Student: What is the target, and where does the binder sit?

Tutor: It is a thioredoxin domain-containing protein, or possibly one domain of it. The site combines a helical surface, bearing both hydrophobic and charged side chains, with neighboring loops.

Student: Here is the target: MSDDDEGREFGEAEPGTGRGLGEAELGGGRRPGEAEPGTGRRLGEAELGTALGRRATLVQFSSAFCQPCRATRRTLAEVAAMVDGVAHVEIDAEERLALVRELRIERTPTVLVLDAGGAVVRRAEGQPRRADVIAALGQAV

And here is the starting design, a 76-residue minibinder: SKKEIKNVLWNLVFLARNYFGDYGIYMEVKKDIIEIYRAIDDKEKFLRLLDKLAKRFPKFYKRYRKQFDRLRELAN

Modelled complex:
Amino acid sequence: MSDDDEGREFGEAEPGTGRGLGEAELGGGRRPGEAEPGTGRRLGEAELGTALGRRATLVQFSSAFCQPCRATRRTLAEVAAMVDGVAHVEIDAEERLALVRELRIERTPTVLVLDAGGAVVRRAEGQPRRADVIAALGQAV
Amino acid sequence: SKKEIKNVLWNLVFLARNYFGDYGIYMEVKKDIIEIYRAIDDKEKFLRLLDKLAKRFPKFYKRYRKQFDRLRELAN
């Protein structure tokens, strides 16, 4: 048996903040969309397909069958528009499955908040509340 | 390779999580995918279980046929 065949193999992470593709929402009772501390992983134009925001970037992973993705898109666009230098970038998760896997994104929508240098400072799986997006953005600017 | 197979199976779990609105159905699909992975060293069982998954969830299979085709290719 290789080290990849344990019952939690799809979620077994290297030391780090990744979550498995297990029972989803492994955040110990976190509601969908509640922000988590980020990994500090740095993302740039290669990952995003566009330039970072000058002060911060709100990254949304979306998919075709994701009803809360529309509401999330609206929320992020509105929050980004309130603050100069904040970009909103939407990634089609089905077109970027390798990136989704590397970032251990388990559901859509997933929102990452990046600082000016592209470091992930906050992460939320599921539809975030507007107030939580604003608070997370305050951690990045 | 087995790493590639694992990656495509991970893709299917992610896609299922977002495709099925019912969490119970998603969990059934995930369980089936884990069973397929556990058969990775038995090509006949692997392909049989993959076909079984496709037949149990035909709309999901039709939507993500490319992932299933890739698994069939990699199993050989």
């Amino acid at each position: 048996m290789s080290d990849d065949d344990e019952g939690r193999e799809f979620g077994e992470a290297e030391p780090g903040t990744g979550r498995g593709l297990g029972e989803a929402e492994l955040g110990g009772g976190r509601r969908p969309g509640e922000a988590e501390p980020g990994t500090g992983r740095r993302l740039g134009e290669a990952e995003l397909g566009t330039a970072l925001g000058r002060r911060a970037t709100l990254v949304q992973f979306s998919s075709a069958f994701c009803q809360p993705c529309r509401a999330t898109r609206r929320t992020l666009a509105e929050v980004a528009a309130m603050v100069d230098g904040v970009a909103h970038v939407e990634i089609d998760a089905e077109e970027r499955l390798a990136l989704v896997r590397e970032l251990r994104i388990e559901r859509t929508p997933t929102v990452l908040v990046l600082d000016a240098g592209g470091a992930v400072v906050r992460r939320a799986e599921g539809q975030p509340r507007r107030a939580d997006v604003i608070a997370a953005l305050g951690q990045a600017v | 390779s087995k790493k590639e197979i694992k990656n495509v199976l991970w893709n299917l779990v992610f896609l299922a999580r977002n495709y099925f609105g019912d969490y119970g159905i998603y969990m059934e699909v995930k369980k089936d995918i884990i069973e397929i992975y556990r058969a990775i060293d038995d090509k006949e069982k692997f392909l049989r279980l993959l076909d079984k998954l496709a037949k149990r969830f035909p709309k999901f299979y039709k939507r993500y046929r490319k992932q299933f085709d890739r698994l069939r290719e990699l199993a050989n």

Tutor: All structures and binding effects we discuss are computed predictions, not experimental measurements.

Student: What does the first step, N11D, do?

Tutor: It is predicted to be beneficial. In the binder's first helix, N11 packs against target L97 and hydrogen-bonds to R101. Aspartate keeps the L97 contact and forms a salt bridge with R101, with a shift in pose. Adding a complementary charge at the same size probably explains the gain, and D11 is carried forward.

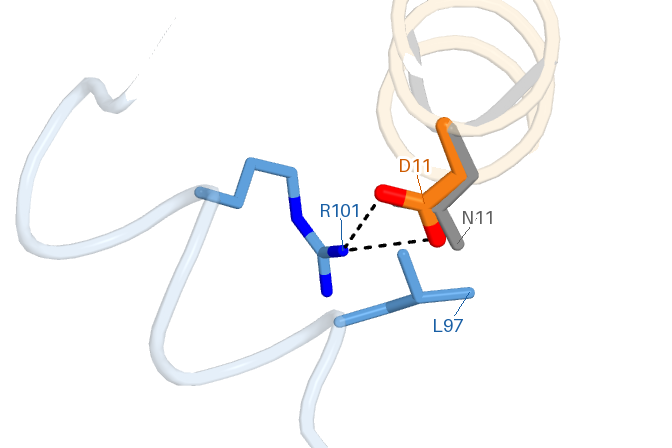
N11D beside target L97 and R101, with the old side chain gray, the new one orange and target residues blue. Dashes in these pictures mark polar contacts in a single prediction; the discussion ignores those that don't recur across predictions.

Student: What about D11E, Y19K and K30M together?

Tutor: The combination is predicted to be strongly deleterious, leaving no reliable pose. It alters D11's partnership with target R101, removes the Y19 ring from target F65, and takes away the side chain that hydrogen-bonds to the backbone of target R19. This step cannot separate those effects.

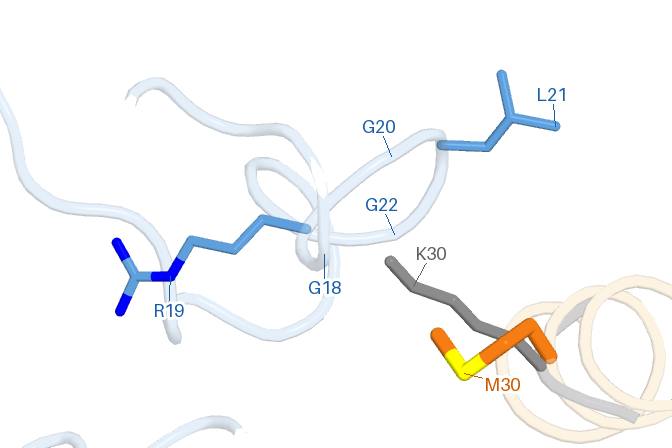
K30M laid onto the earlier pose, near target G18 through G22.

Student: And N18Q?

Tutor: This substitution is predicted to be beneficial and joins the best design so far. Both amides hydrogen-bond to target T108, including its backbone, but glutamine also packs against S63 and R107. Its extra methylene seems to let it reach more of these loops.

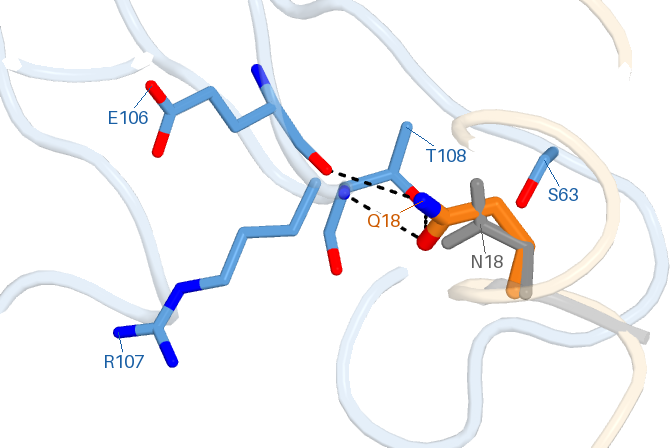
N18Q with target S63, E106, R107 and T108.

Student: How does I34V fare?

Tutor: It is predicted to be neutral, so I34 stays. This residue in the binder's second helix has no consistent target contact, and valine only grazes target F10.

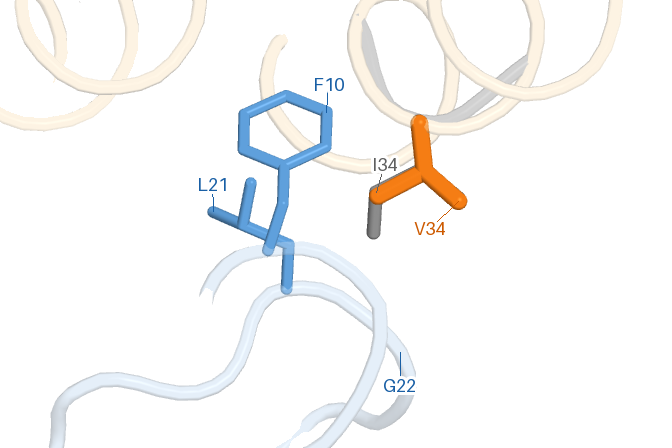
I34V with target F10, L21 and G22.

Student: What happens with D11E alone?

Tutor: It is predicted to be severely deleterious, and the binder can no longer be placed with confidence. Glutamate keeps the charge but is one methylene longer. Since asparagine and aspartate both fit against target L97 and R101, this spot probably needs a short side chain. This substitution could also account for the earlier triple's result.

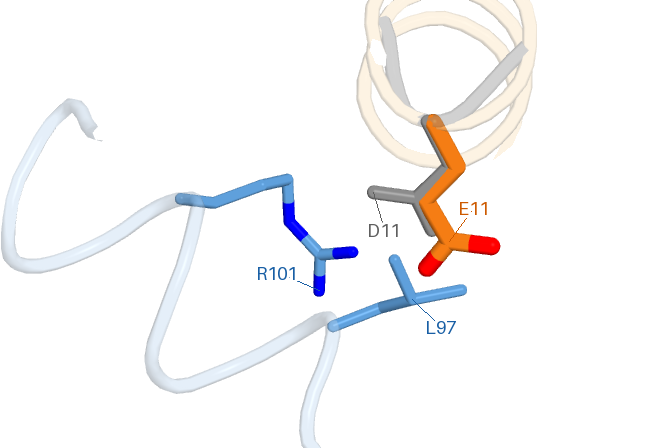
D11E laid onto the earlier pose, with target L97 and R101.

Student: Suppose we combine N7T, Q18N and Y64Q.

Tutor: Together they are predicted to be strongly deleterious, and the pose moves. T7 still packs against target R101. N18 keeps the T108 hydrogen bonds but gives up S63 and R107, undoing an earlier gain. In the fourth helix, Y64 packs on and hydrogen-bonds to target E94, which Q64 hardly reaches. The reversal at 18 probably contributes, but the other shares are unknown.

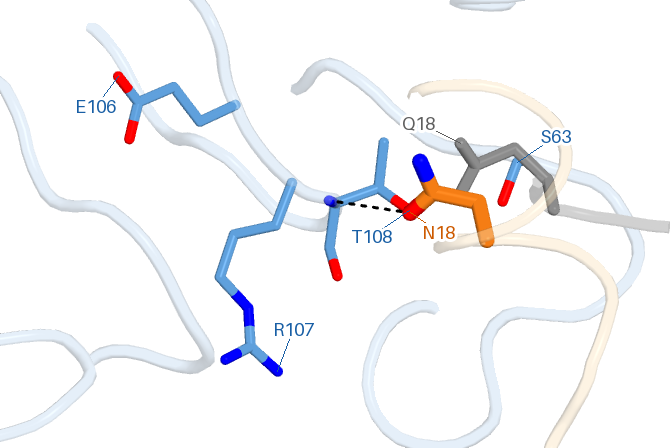
Q18N with target S63, E106, R107 and T108.

Student: What about R17N, K30V and Y37F?

Tutor: This set is predicted to be highly deleterious, with no dependable pose. Binder R17 lies near the like-charged target R107, K30 only brushes target E23, and Y37 has no stable contact in the best design so far. Those contacts do not explain so large a loss or single out a substitution.

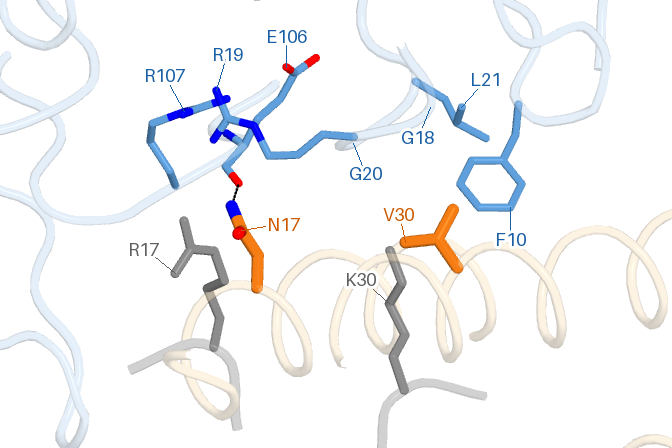
R17N and K30V with target F10, G18 through L21, E106 and R107.

Student: Does D32I change anything?

Tutor: It is predicted to be neutral and is not kept. Neither side chain steadily contacts the target from this second-helix position. Elsewhere, binder N7 gains a hydrogen bond to target R101 while D11 loses its packing there, with no net benefit.

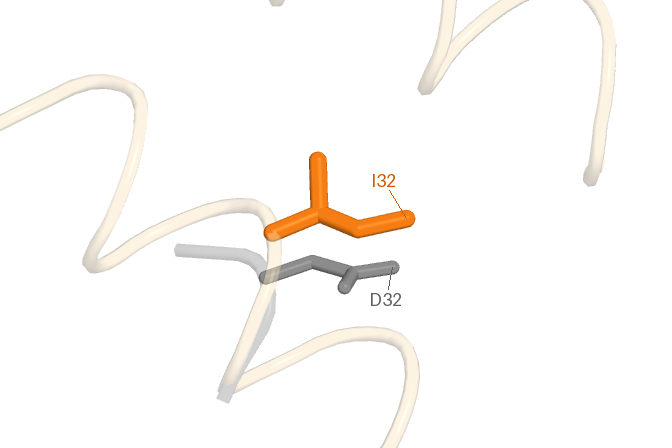
D32I, with no target residue close enough to be drawn.

Student: And F14V?

Tutor: That is predicted to be strongly deleterious, and no convincing pose remains. Binder F14 nestles among target A93, L97 and V100 on the helix and I105, E106 and R107 in the loop. Valine is hydrophobic too, but probably too small to span that pocket.

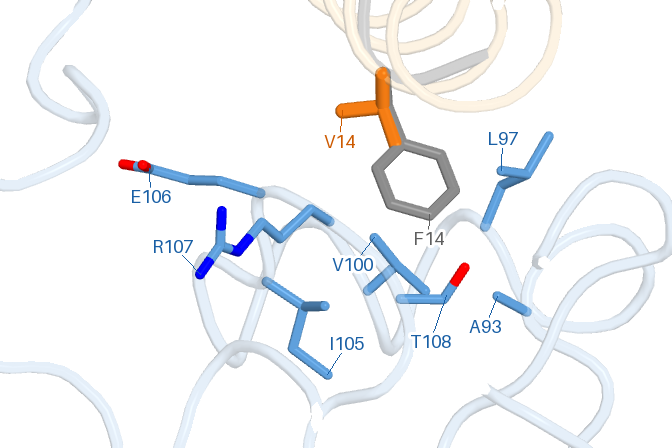
F14V laid onto the earlier pose, among target A93, L97, V100 and I105 through T108.

Student: What does Y64R do?

Tutor: It is predicted to be deleterious. Arginine forms a salt bridge with target E94, replacing tyrosine's hydrogen bond and packing. A flexible, charged side chain apparently does not make up for a ring resting against the glutamate, so Y64 stays.

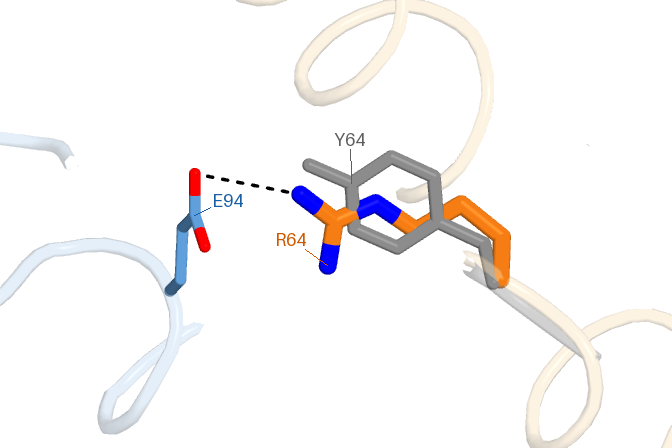
Y64R beside target E94.

Student: How about L9V?

Tutor: The substitution is predicted to be neutral. Binder L9 has no steady contact in the best design so far, while valine packs against target F10 in a shifted pose. The added contact brings no clear advantage, and leucine is retained.

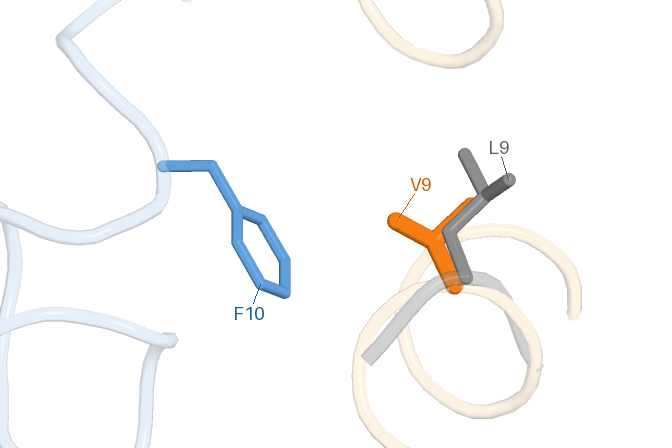
L9V beside target F10.

Student: And N7Y?

Tutor: It is predicted to be severely deleterious, leaving the binder's position uncertain. N7 lies against target R101, the salt-bridge partner of binder D11. A bulky ring may crowd that arrangement, though without a reliable pose this is only an inference.

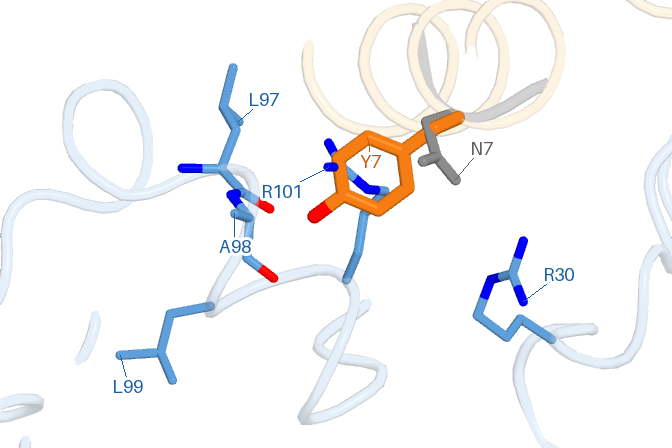
N7Y laid onto the earlier pose, near target R30, L97, A98, L99 and R101.

Student: What comes of R38T?

Tutor: It is predicted to be neutral and is set aside. The pose shifts, but neither residue makes a lasting target contact from the second helix, which may be why losing the charge matters little.

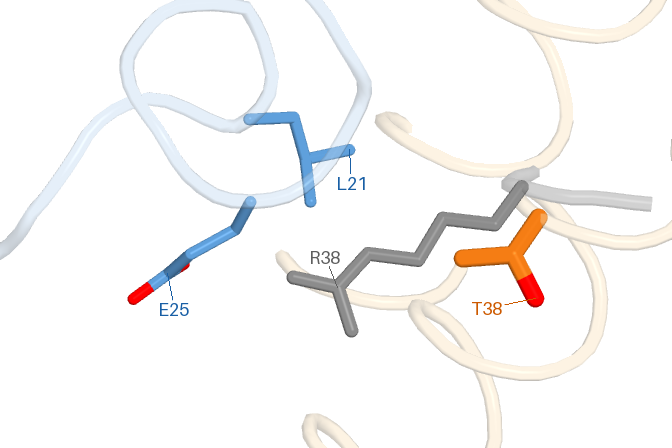
R38T with target L21 and E25.

Student: What about I25E, M27R and E28P together?

Tutor: The trio is predicted to be beneficial, and all three are carried forward. They sit in the binder's second helix, where positions 25 and 28 have no regular target contact before or after. M27 grazes target G18, whereas R27 grazes target E25 in a shifted pose. Such faint contacts do not explain the gain. An effect on the binder's own shape is possible, but no single substitution can be credited.

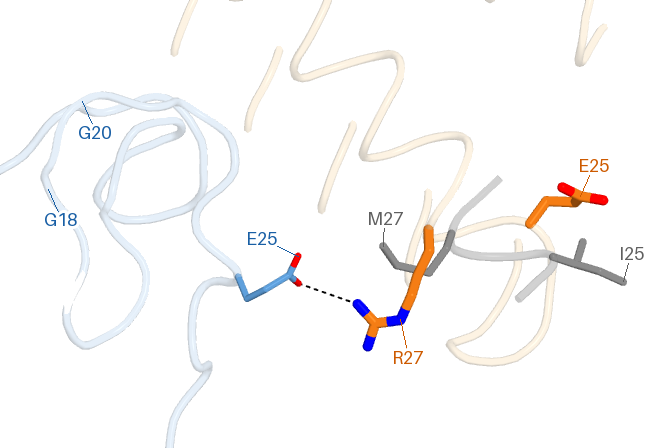
M27R and I25E with target G18, G20 and E25.

Student: How do K6P, F14M and R63L fare?

Tutor: As a group they are predicted to be highly deleterious, giving no trustworthy pose. K6 only skims target D5 and F10, but proline could disturb the first helix. Methionine replaces the ring that fills the pocket by target L97 and I105. Binder R63 packs against target F65 and forms a salt bridge with E94, which leucine cannot make. Any of these could be responsible.

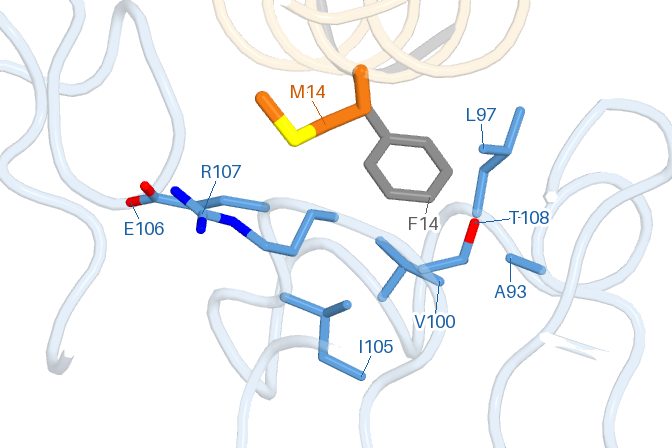
F14M laid onto the earlier pose, among target A93, L97, V100 and I105 through T108.

Student: And R17Q?

Tutor: It is predicted to be deleterious, so R17 stays. Glutamine removes the like-charge pairing with target R107 and still packs there, but the pose shifts. Binder L9 and W10 lose contact with target F10, and Q18 with R107. In exchange, Q18 gains a hydrogen bond to S63 and packing on T108, and binder Y37 meets target L26. Arginine may support a better overall fit despite the apparent repulsion.

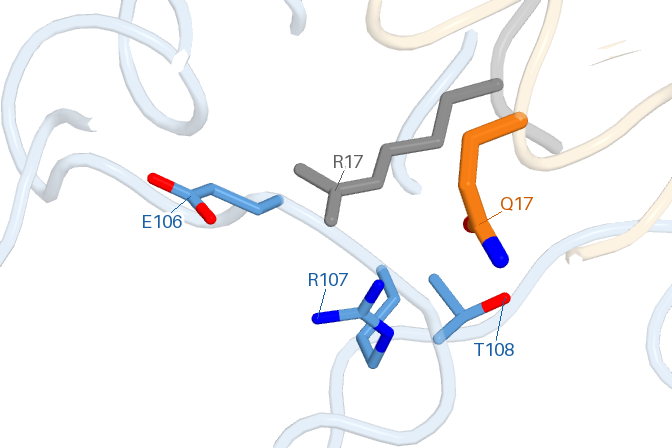
R17Q with target E106, R107 and T108.

Student: Which design is best overall?

Tutor: The one carrying N11D, N18Q, I25E, M27R and E28P. It is predicted to be much better than the start, with a confidently modelled interface.

Its sequence is: SKKEIKNVLWDLVFLARQYFGDYGEYRPVKKDIIEIYRAIDDKEKFLRLLDKLAKRFPKFYKRYRKQFDRLRELAN

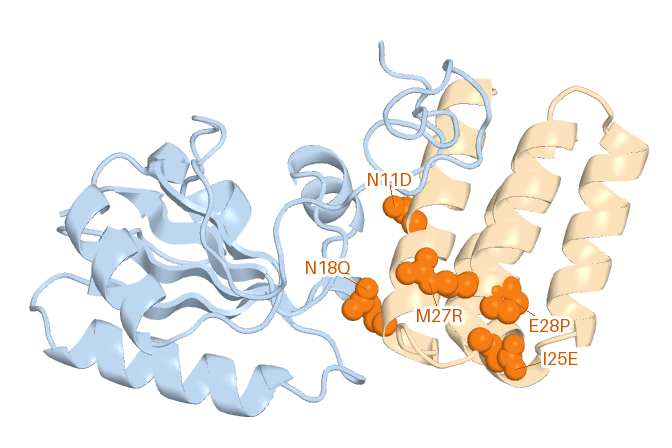
The final complex, with the target pale blue, the binder pale orange and side chains that differ from the start as orange spheres.

Student: So what does this target want from a binder?

Tutor: The predictions favor an interface carried mainly by the first helix. They favor a large aromatic at binder position 14 for the pocket between the target's L97 helix and I105 loop, a short acid at 11 for target R101, and glutamine at 18 to hydrogen-bond with T108 while reaching S63 and R107. Arginine is preferred over glutamine at 17, and tyrosine over arginine at 64, facing target E94.

Binder W10, L15, Y19 and R63 add contacts, though none is tested alone. Positions 9, 32, 34 and 38 tolerate the substitutions tried, and the second-helix trio helps for unclear reasons.

The predictions argue against lengthening the acid at 11, shrinking the side chain at 14, or putting a bulky ring at 7. They also caution against judging by charge alone, since a new salt bridge or a relieved repulsion can still come with weaker predicted binding.